Researcher: The target is a DUF2384 domain-containing protein from Rhizobiaceae.

Target sequence: MRTSANMPIRQRLEVASHGQIHSYNGTTVLELTKLGFSVEELHRFVAPRRTLARRIANGEPLTIGENDGALRVARVMKLAERVFGDIGRAQKWLRKPNRGMQGIVPIDLLEAESGAVLVEQALHQIDHGIYV

Starting minibinder: MSREERLRKMDEFFSENPDILAYFLRYFDRFLAEEAEELGIESEEEEDDAYNEFMIMAALFLERGELSREDAERDPDEAFERFMELLEEYLASQ

Modeller: All structures and outcomes here are computed, and none has been confirmed by experiment.

Researcher: The first round changes the binder's D to V at position 11, P to R at 18 and D to S at 48. D11 hydrogen-bonds to the backbone of target V39 and E40, P18 rests on target L30, and D48 grazes target R49. Is the prediction stronger, weaker or unchanged binding?

Modeller: Much weaker, with no reliable placement of the binder. Valine cannot make aspartate's side-chain hydrogen bonds, which may matter, but any of these changes could be responsible.

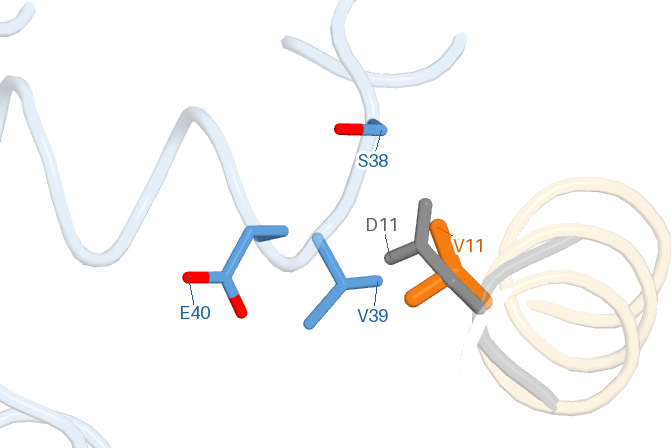
D to V at binder position 11, laid onto the earlier pose beside target S38, V39 and E40, with the old side chain gray, the new one orange and target residues blue. These views use one predicted model apiece and draw its polar contacts as dashes; the text counts only contacts that most of the models share.

Researcher: If the binder carried P to N at 18 and N to Y at 52, would predicted binding strengthen? P18 touches target L30, and N52 only brushes target R49.

Modeller: No, it is predicted to weaken sharply. The binding position becomes uncertain, so there are no trustworthy contacts to explain why.

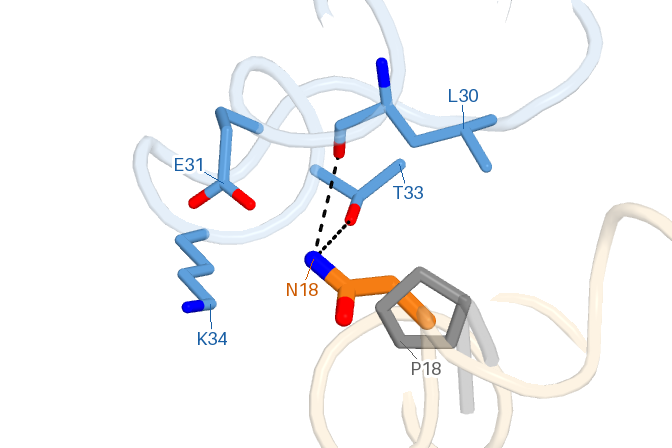
P to N at binder position 18, with target L30, E31, T33 and K34.

Researcher: Take S to Q at 15, R to I at 26 and Y to A at 51. On the target, S15 hydrogen-bonds to the V39 backbone, R26 touches A57, and Y51 hydrogen-bonds to H43 while leaning on R49. Would this tighten the modelled grip?

Modeller: No, the modelled grip is far looser, and no dependable arrangement emerges. Losing the tyrosine ring or lengthening residue 15 could each plausibly hurt.

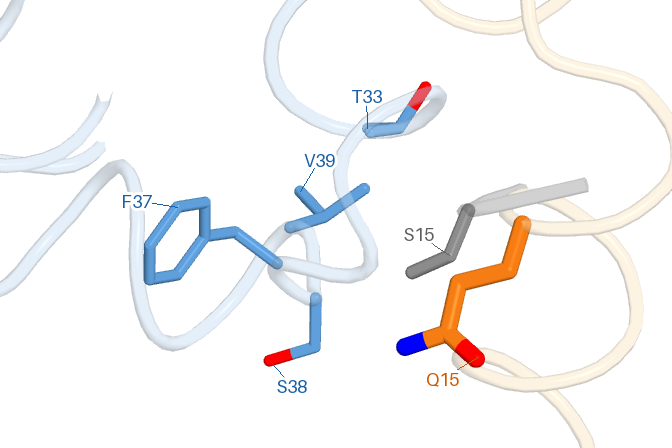
S to Q at binder position 15, laid onto the earlier pose near target T33, F37, S38 and V39.

Researcher: What about D to V at 29, in the binder's second helix, where aspartate touches target A57? Is that a stronger predicted binder than the starting design?

Modeller: Yes, it is predicted to be stronger and becomes the working design. Valine reaches target A53 and R54 as well as A57. A small hydrophobic side chain probably suits this alanine-rich helix face better than a charge that prefers water.

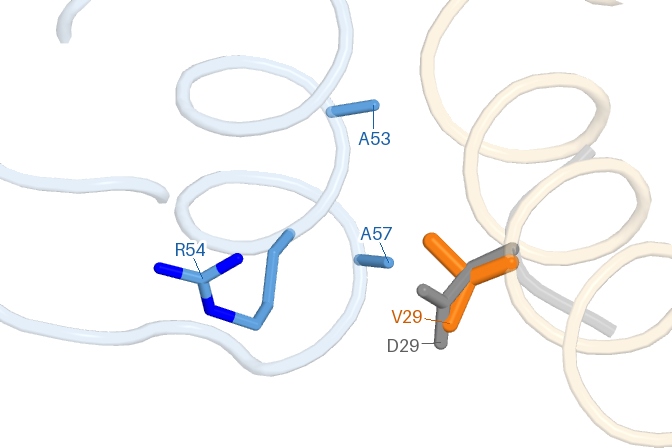
D to V at binder position 29, with target A53, R54 and A57.

Researcher: Next is D to N at 11, in the first helix, where aspartate bonds to the backbone of target V39 and E40. Is that computed to enhance affinity, reduce it or be neutral?

Modeller: Computed affinity falls steeply, and the binder has no convincing placement. Asparagine is nearly the same size, so charge probably matters: a carboxylate is a stronger acceptor for backbone NH groups than an amide.

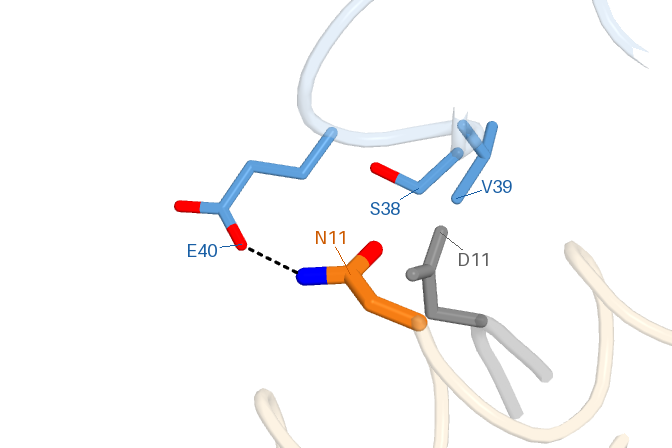
D to N at binder position 11, with target S38, V39 and E40.

Researcher: Consider L to M at 25 and N to D at 52. L25 lies against target A53 and I56, and N52 now hydrogen-bonds to target R49. Stronger, weaker or unchanged in the prediction?

Modeller: Predicted binding is stronger, and both changes join the working design. M25 additionally reaches target L52, and D52 forms a salt bridge with target R49. Binder D48 gains a hydrogen bond to the target's R50 backbone, though binder S15 and Y51 lose some packing. Longer hydrophobic reach and charge pairing could both contribute.

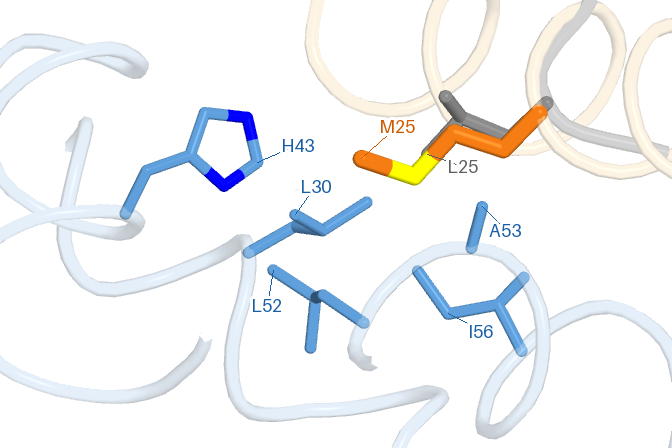
L to M at binder position 25, with target L30, H43, L52, A53 and I56.

Researcher: With D to E at 11 and V back to D at 29, would predicted binding improve? D11 holds the target's V39 and E40 backbone despite E40's like charge, and V29 covers target A53, R54 and A57.

Modeller: No, it is predicted to drop heavily, leaving the binding position unresolved. The reversal undoes an earlier gain, and glutamate may be too long for the backbone site, but their effects aren't separated.

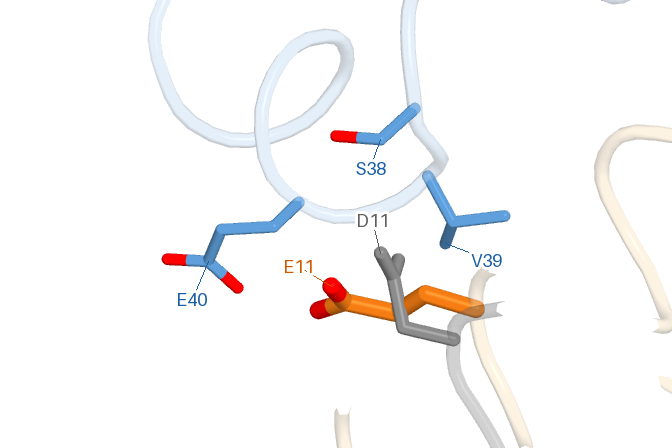
D to E at binder position 11, with target S38, V39 and E40.

Researcher: Would F to Y at 28 with E to L at 47 strengthen the modelled grip? F28 skims target A53, and E47 lies along target R50.

Modeller: No, the modelled grip weakens greatly. The new residues keep much the same contacts, so the local picture explains little. Farther away, binder D11 and S15 lose hydrogen bonds to the backbone of target E40 and V39 respectively, suggesting a shifted first helix.

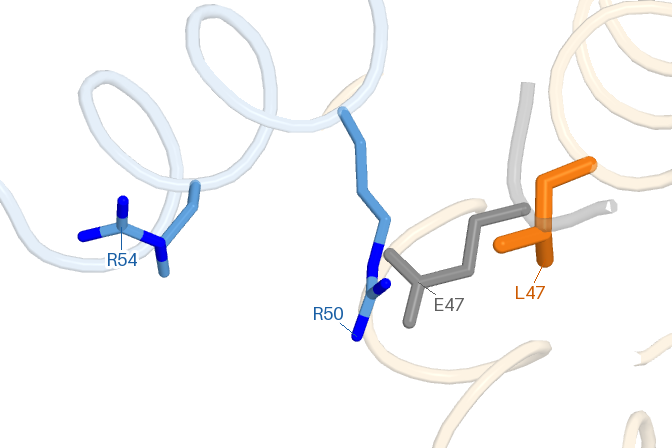
E to L at binder position 47, with target R50 and R54.

Researcher: D to N at 11 returns, now alongside M25 and D52. The aspartate still bonds to the target's V39 and E40 backbone. Is this variant predicted to beat the working design?

Modeller: No, it is predicted to be weaker, though less drastically than before. N11 makes only glancing contact with those residues, and binder P18 leaves target L30. The backbone bonds apparently outweigh any relief from repulsion with target E40.

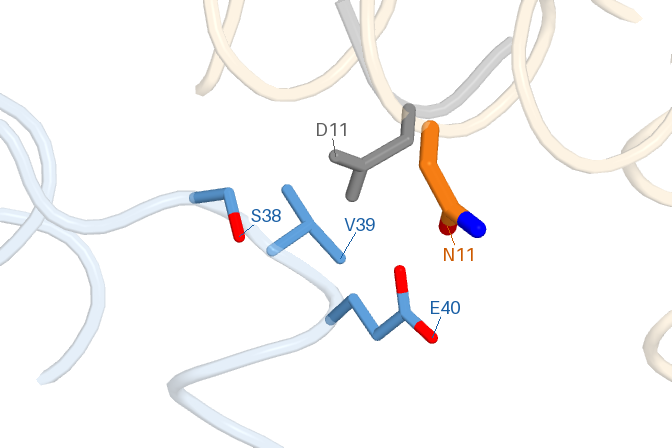
D to N at binder position 11, with target S38, V39 and E40.

Researcher: Now combine D to N at 11 with P to L at 18 and L to I at 21. D11 holds that same backbone, P18 touches target L30, and L21 touches target L30 and V39. Enhancing, reducing or neutral for computed affinity?

Modeller: Computed affinity is reduced. N11 hydrogen-bonds to target E40, but the backbone bonds are gone. L18 meets target T33 instead, and I21 keeps only V39. Losing those bonds and the cover over target L30 may both cost something.

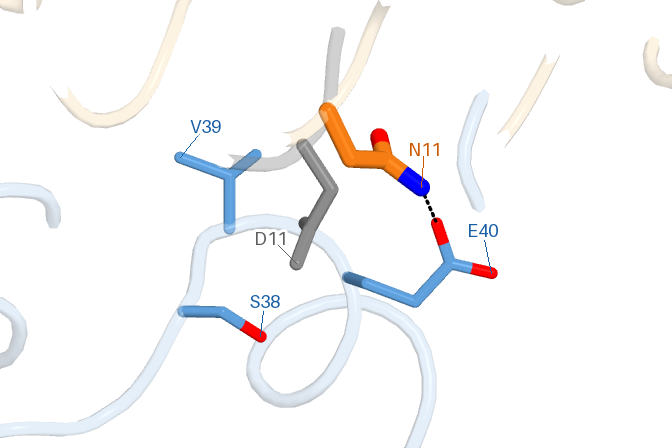
D to N at binder position 11, with target S38, V39 and E40.

Researcher: Where does the prediction put F to H at 14 with P to Y at 18: stronger, weaker or unchanged? F14 grazes target V39, and P18 rests on target L30.

Modeller: Predicted binding is far weaker. H14 still only grazes target V39, while Y18 spreads over target L30, E31 and K34 and hydrogen-bonds to K34. Those added contacts don't explain the loss. Perhaps the phenylalanine or proline supports the binder's own shape.

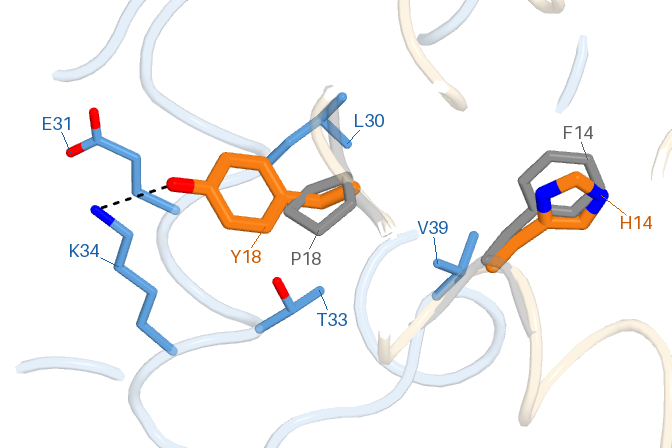
P to Y at binder position 18 and F to H at 14, with target L30, E31, T33, K34 and V39.

Researcher: If the binder had E to D at 44, in its third helix, would predicted binding rise? E44 forms a salt bridge with target R50.

Modeller: No, it is predicted to stay about the same, so the working design keeps E44. Aspartate preserves the bridge, suggesting that either acid can reach the flexible arginine. Binder P18 slips off target L30 without evident cost.

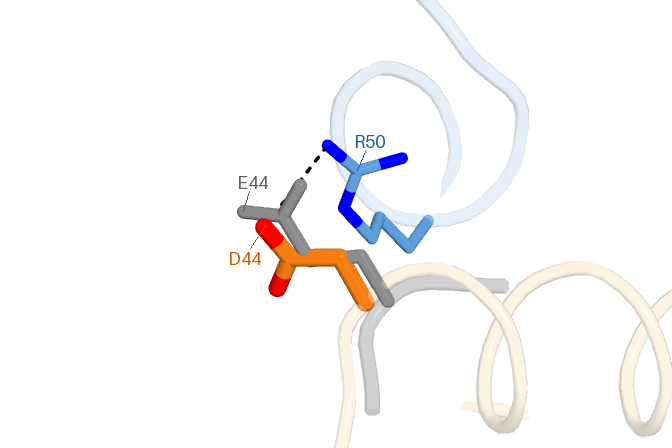
E to D at binder position 44, with target R50.

Researcher: Would L to V at 21 with D to N at 52 firm up the modelled grip? L21 contacts target L30 and V39, and D52 is salt-bridged to target R49.

Modeller: No, the modelled grip is much weaker. V21 keeps target V39 but trades L30 for the target's V29. N52 hydrogen-bonds to target R49 without the charge pairing. Either the shorter hydrophobe or the missing charge could be to blame.

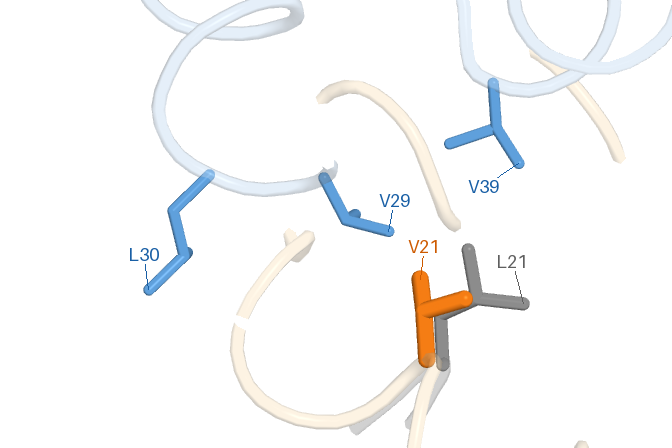
L to V at binder position 21, with target V29, L30 and V39.

Researcher: Take E to D at 47 and D to G at 48. E47 lies along target R50, while D48 touches target R49 and holds R50 by a salt bridge and a backbone hydrogen bond. Is this a stronger predicted binder?

Modeller: No, it is predicted to be far weaker. D47 has no stable target contact, G48 hardly reaches target R49, and binder E44 loses its salt bridge too. The acidic hold on target R50 seems to unravel, and glycine may also loosen the helix.

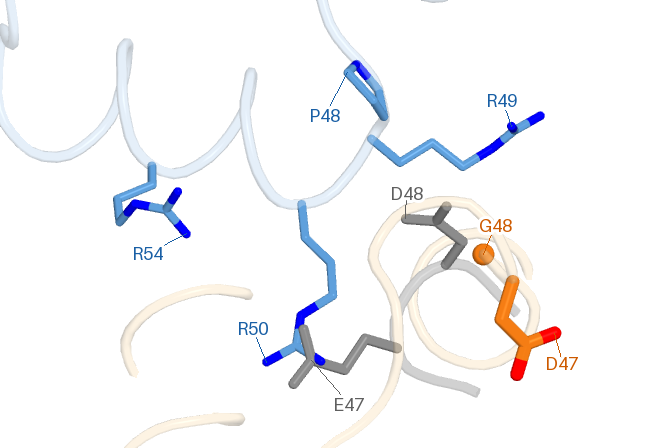
D to G at binder position 48 and E to D at 47, with target P48, R49, R50 and R54.

Researcher: How would you class the predicted affinity effect of P to T at 18, L to I at 21 and D to Y at 52? On the target, P18 touches L30, L21 touches L30 and V39, and D52 pairs with R49.

Modeller: Predicted affinity is strongly reduced. T18 moves to target T33, and I21 keeps leucine's partners. Y52 hydrogen-bonds to target E40 and R49 but cannot form a salt bridge. Binder M25 also loses target L52, and binder D48 its backbone bond, so the bulky ring may be displacing its neighbours.

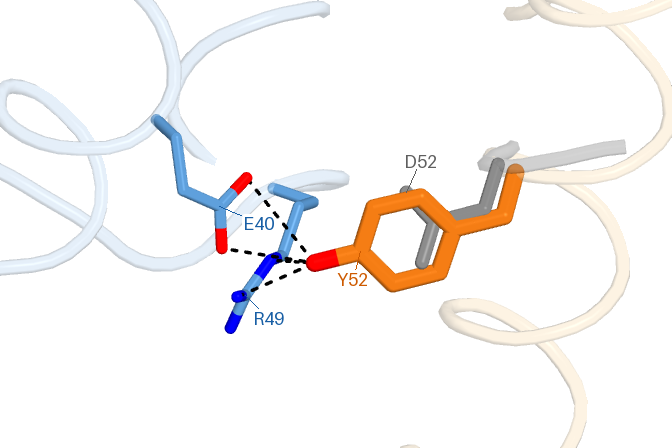
D to Y at binder position 52, with target E40 and R49.

Researcher: Then come S to T at 15, E to D at 44 and E to Q at 47. S15 hydrogen-bonds to target T33 through its own backbone and also to the target's V39 backbone. E44 bridges to target R50, and E47 lies against it. Is the prediction stronger, weaker or unchanged?

Modeller: Predicted binding is stronger, and all three enter the working design. T15 keeps the V39 bond and nestles against target T33 and S38. D44 and Q47 preserve the contacts with target R50, and binder Y51 gains target A53. Threonine's extra methyl may improve the fit, but only the change at 44 has appeared alone, and it was neutral.

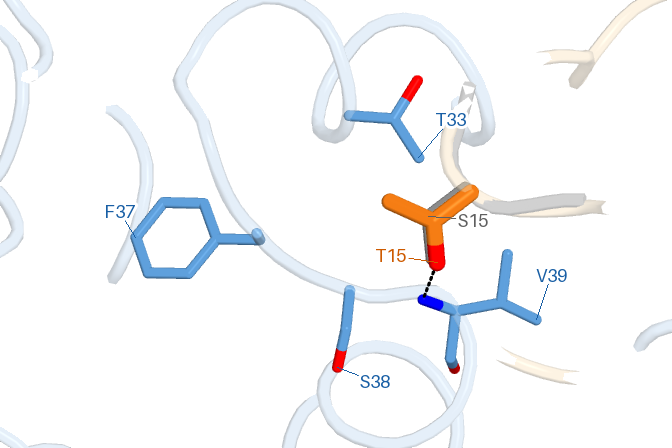
S to T at binder position 15, with target T33, F37, S38 and V39.

Researcher: With D to W at 44 and D to Y at 48, would predicted binding strengthen? Both aspartates form salt bridges with target R50, and D48 also bonds to its backbone.

Modeller: No, it is predicted to weaken severely, with no credible docking arrangement. Bulky, uncharged rings probably cannot replace the acids around this arginine.

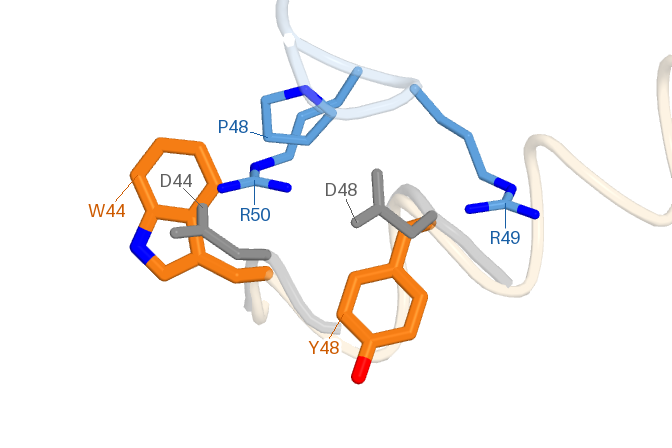
D to Y at binder position 48 and D to W at 44, laid onto the earlier pose near target P48, R49 and R50.

Researcher: Which design comes out best overall?

Modeller: The one that adds T15, M25, V29, D44, Q47 and D52 to the starting binder. It is predicted to bind far better than the start, with a confidently modelled interface.

Final sequence: MSREERLRKMDEFFTENPDILAYFMRYFVRFLAEEAEELGIESDEEQDDAYDEFMIMAALFLERGELSREDAERDPDEAFERFMELLEEYLASQ

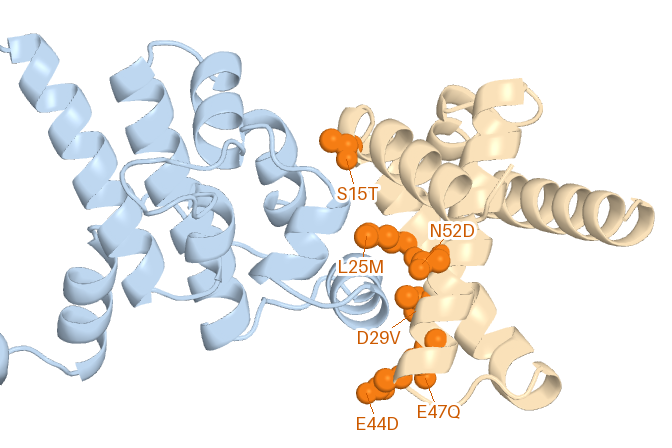
The whole final complex, with the target pale blue, the binder pale orange and side chains that differ from the start as orange spheres.

Researcher: What does this target want from a binder?

Modeller: On the first helix, the predictions favor aspartate at 11 and a small hydroxyl side chain at 15, bonding to the backbone of target E40 and V39. On the second, they favor hydrophobic L21 against target L30 and V39, M25 against target L52, A53 and I56, and V29 against target A53 and A57, with R26 alongside. On the third, they favor acids at 44 and 48 for target R50 and at 52 for target R49, with Q47 and Y51 adding packing.

They argue against asparagine at 11 and aspartate at 29. With less certainty, since these changes came in combination, they also disfavor replacing P18, shortening L21, or swapping the acids facing the target's arginines for uncharged residues.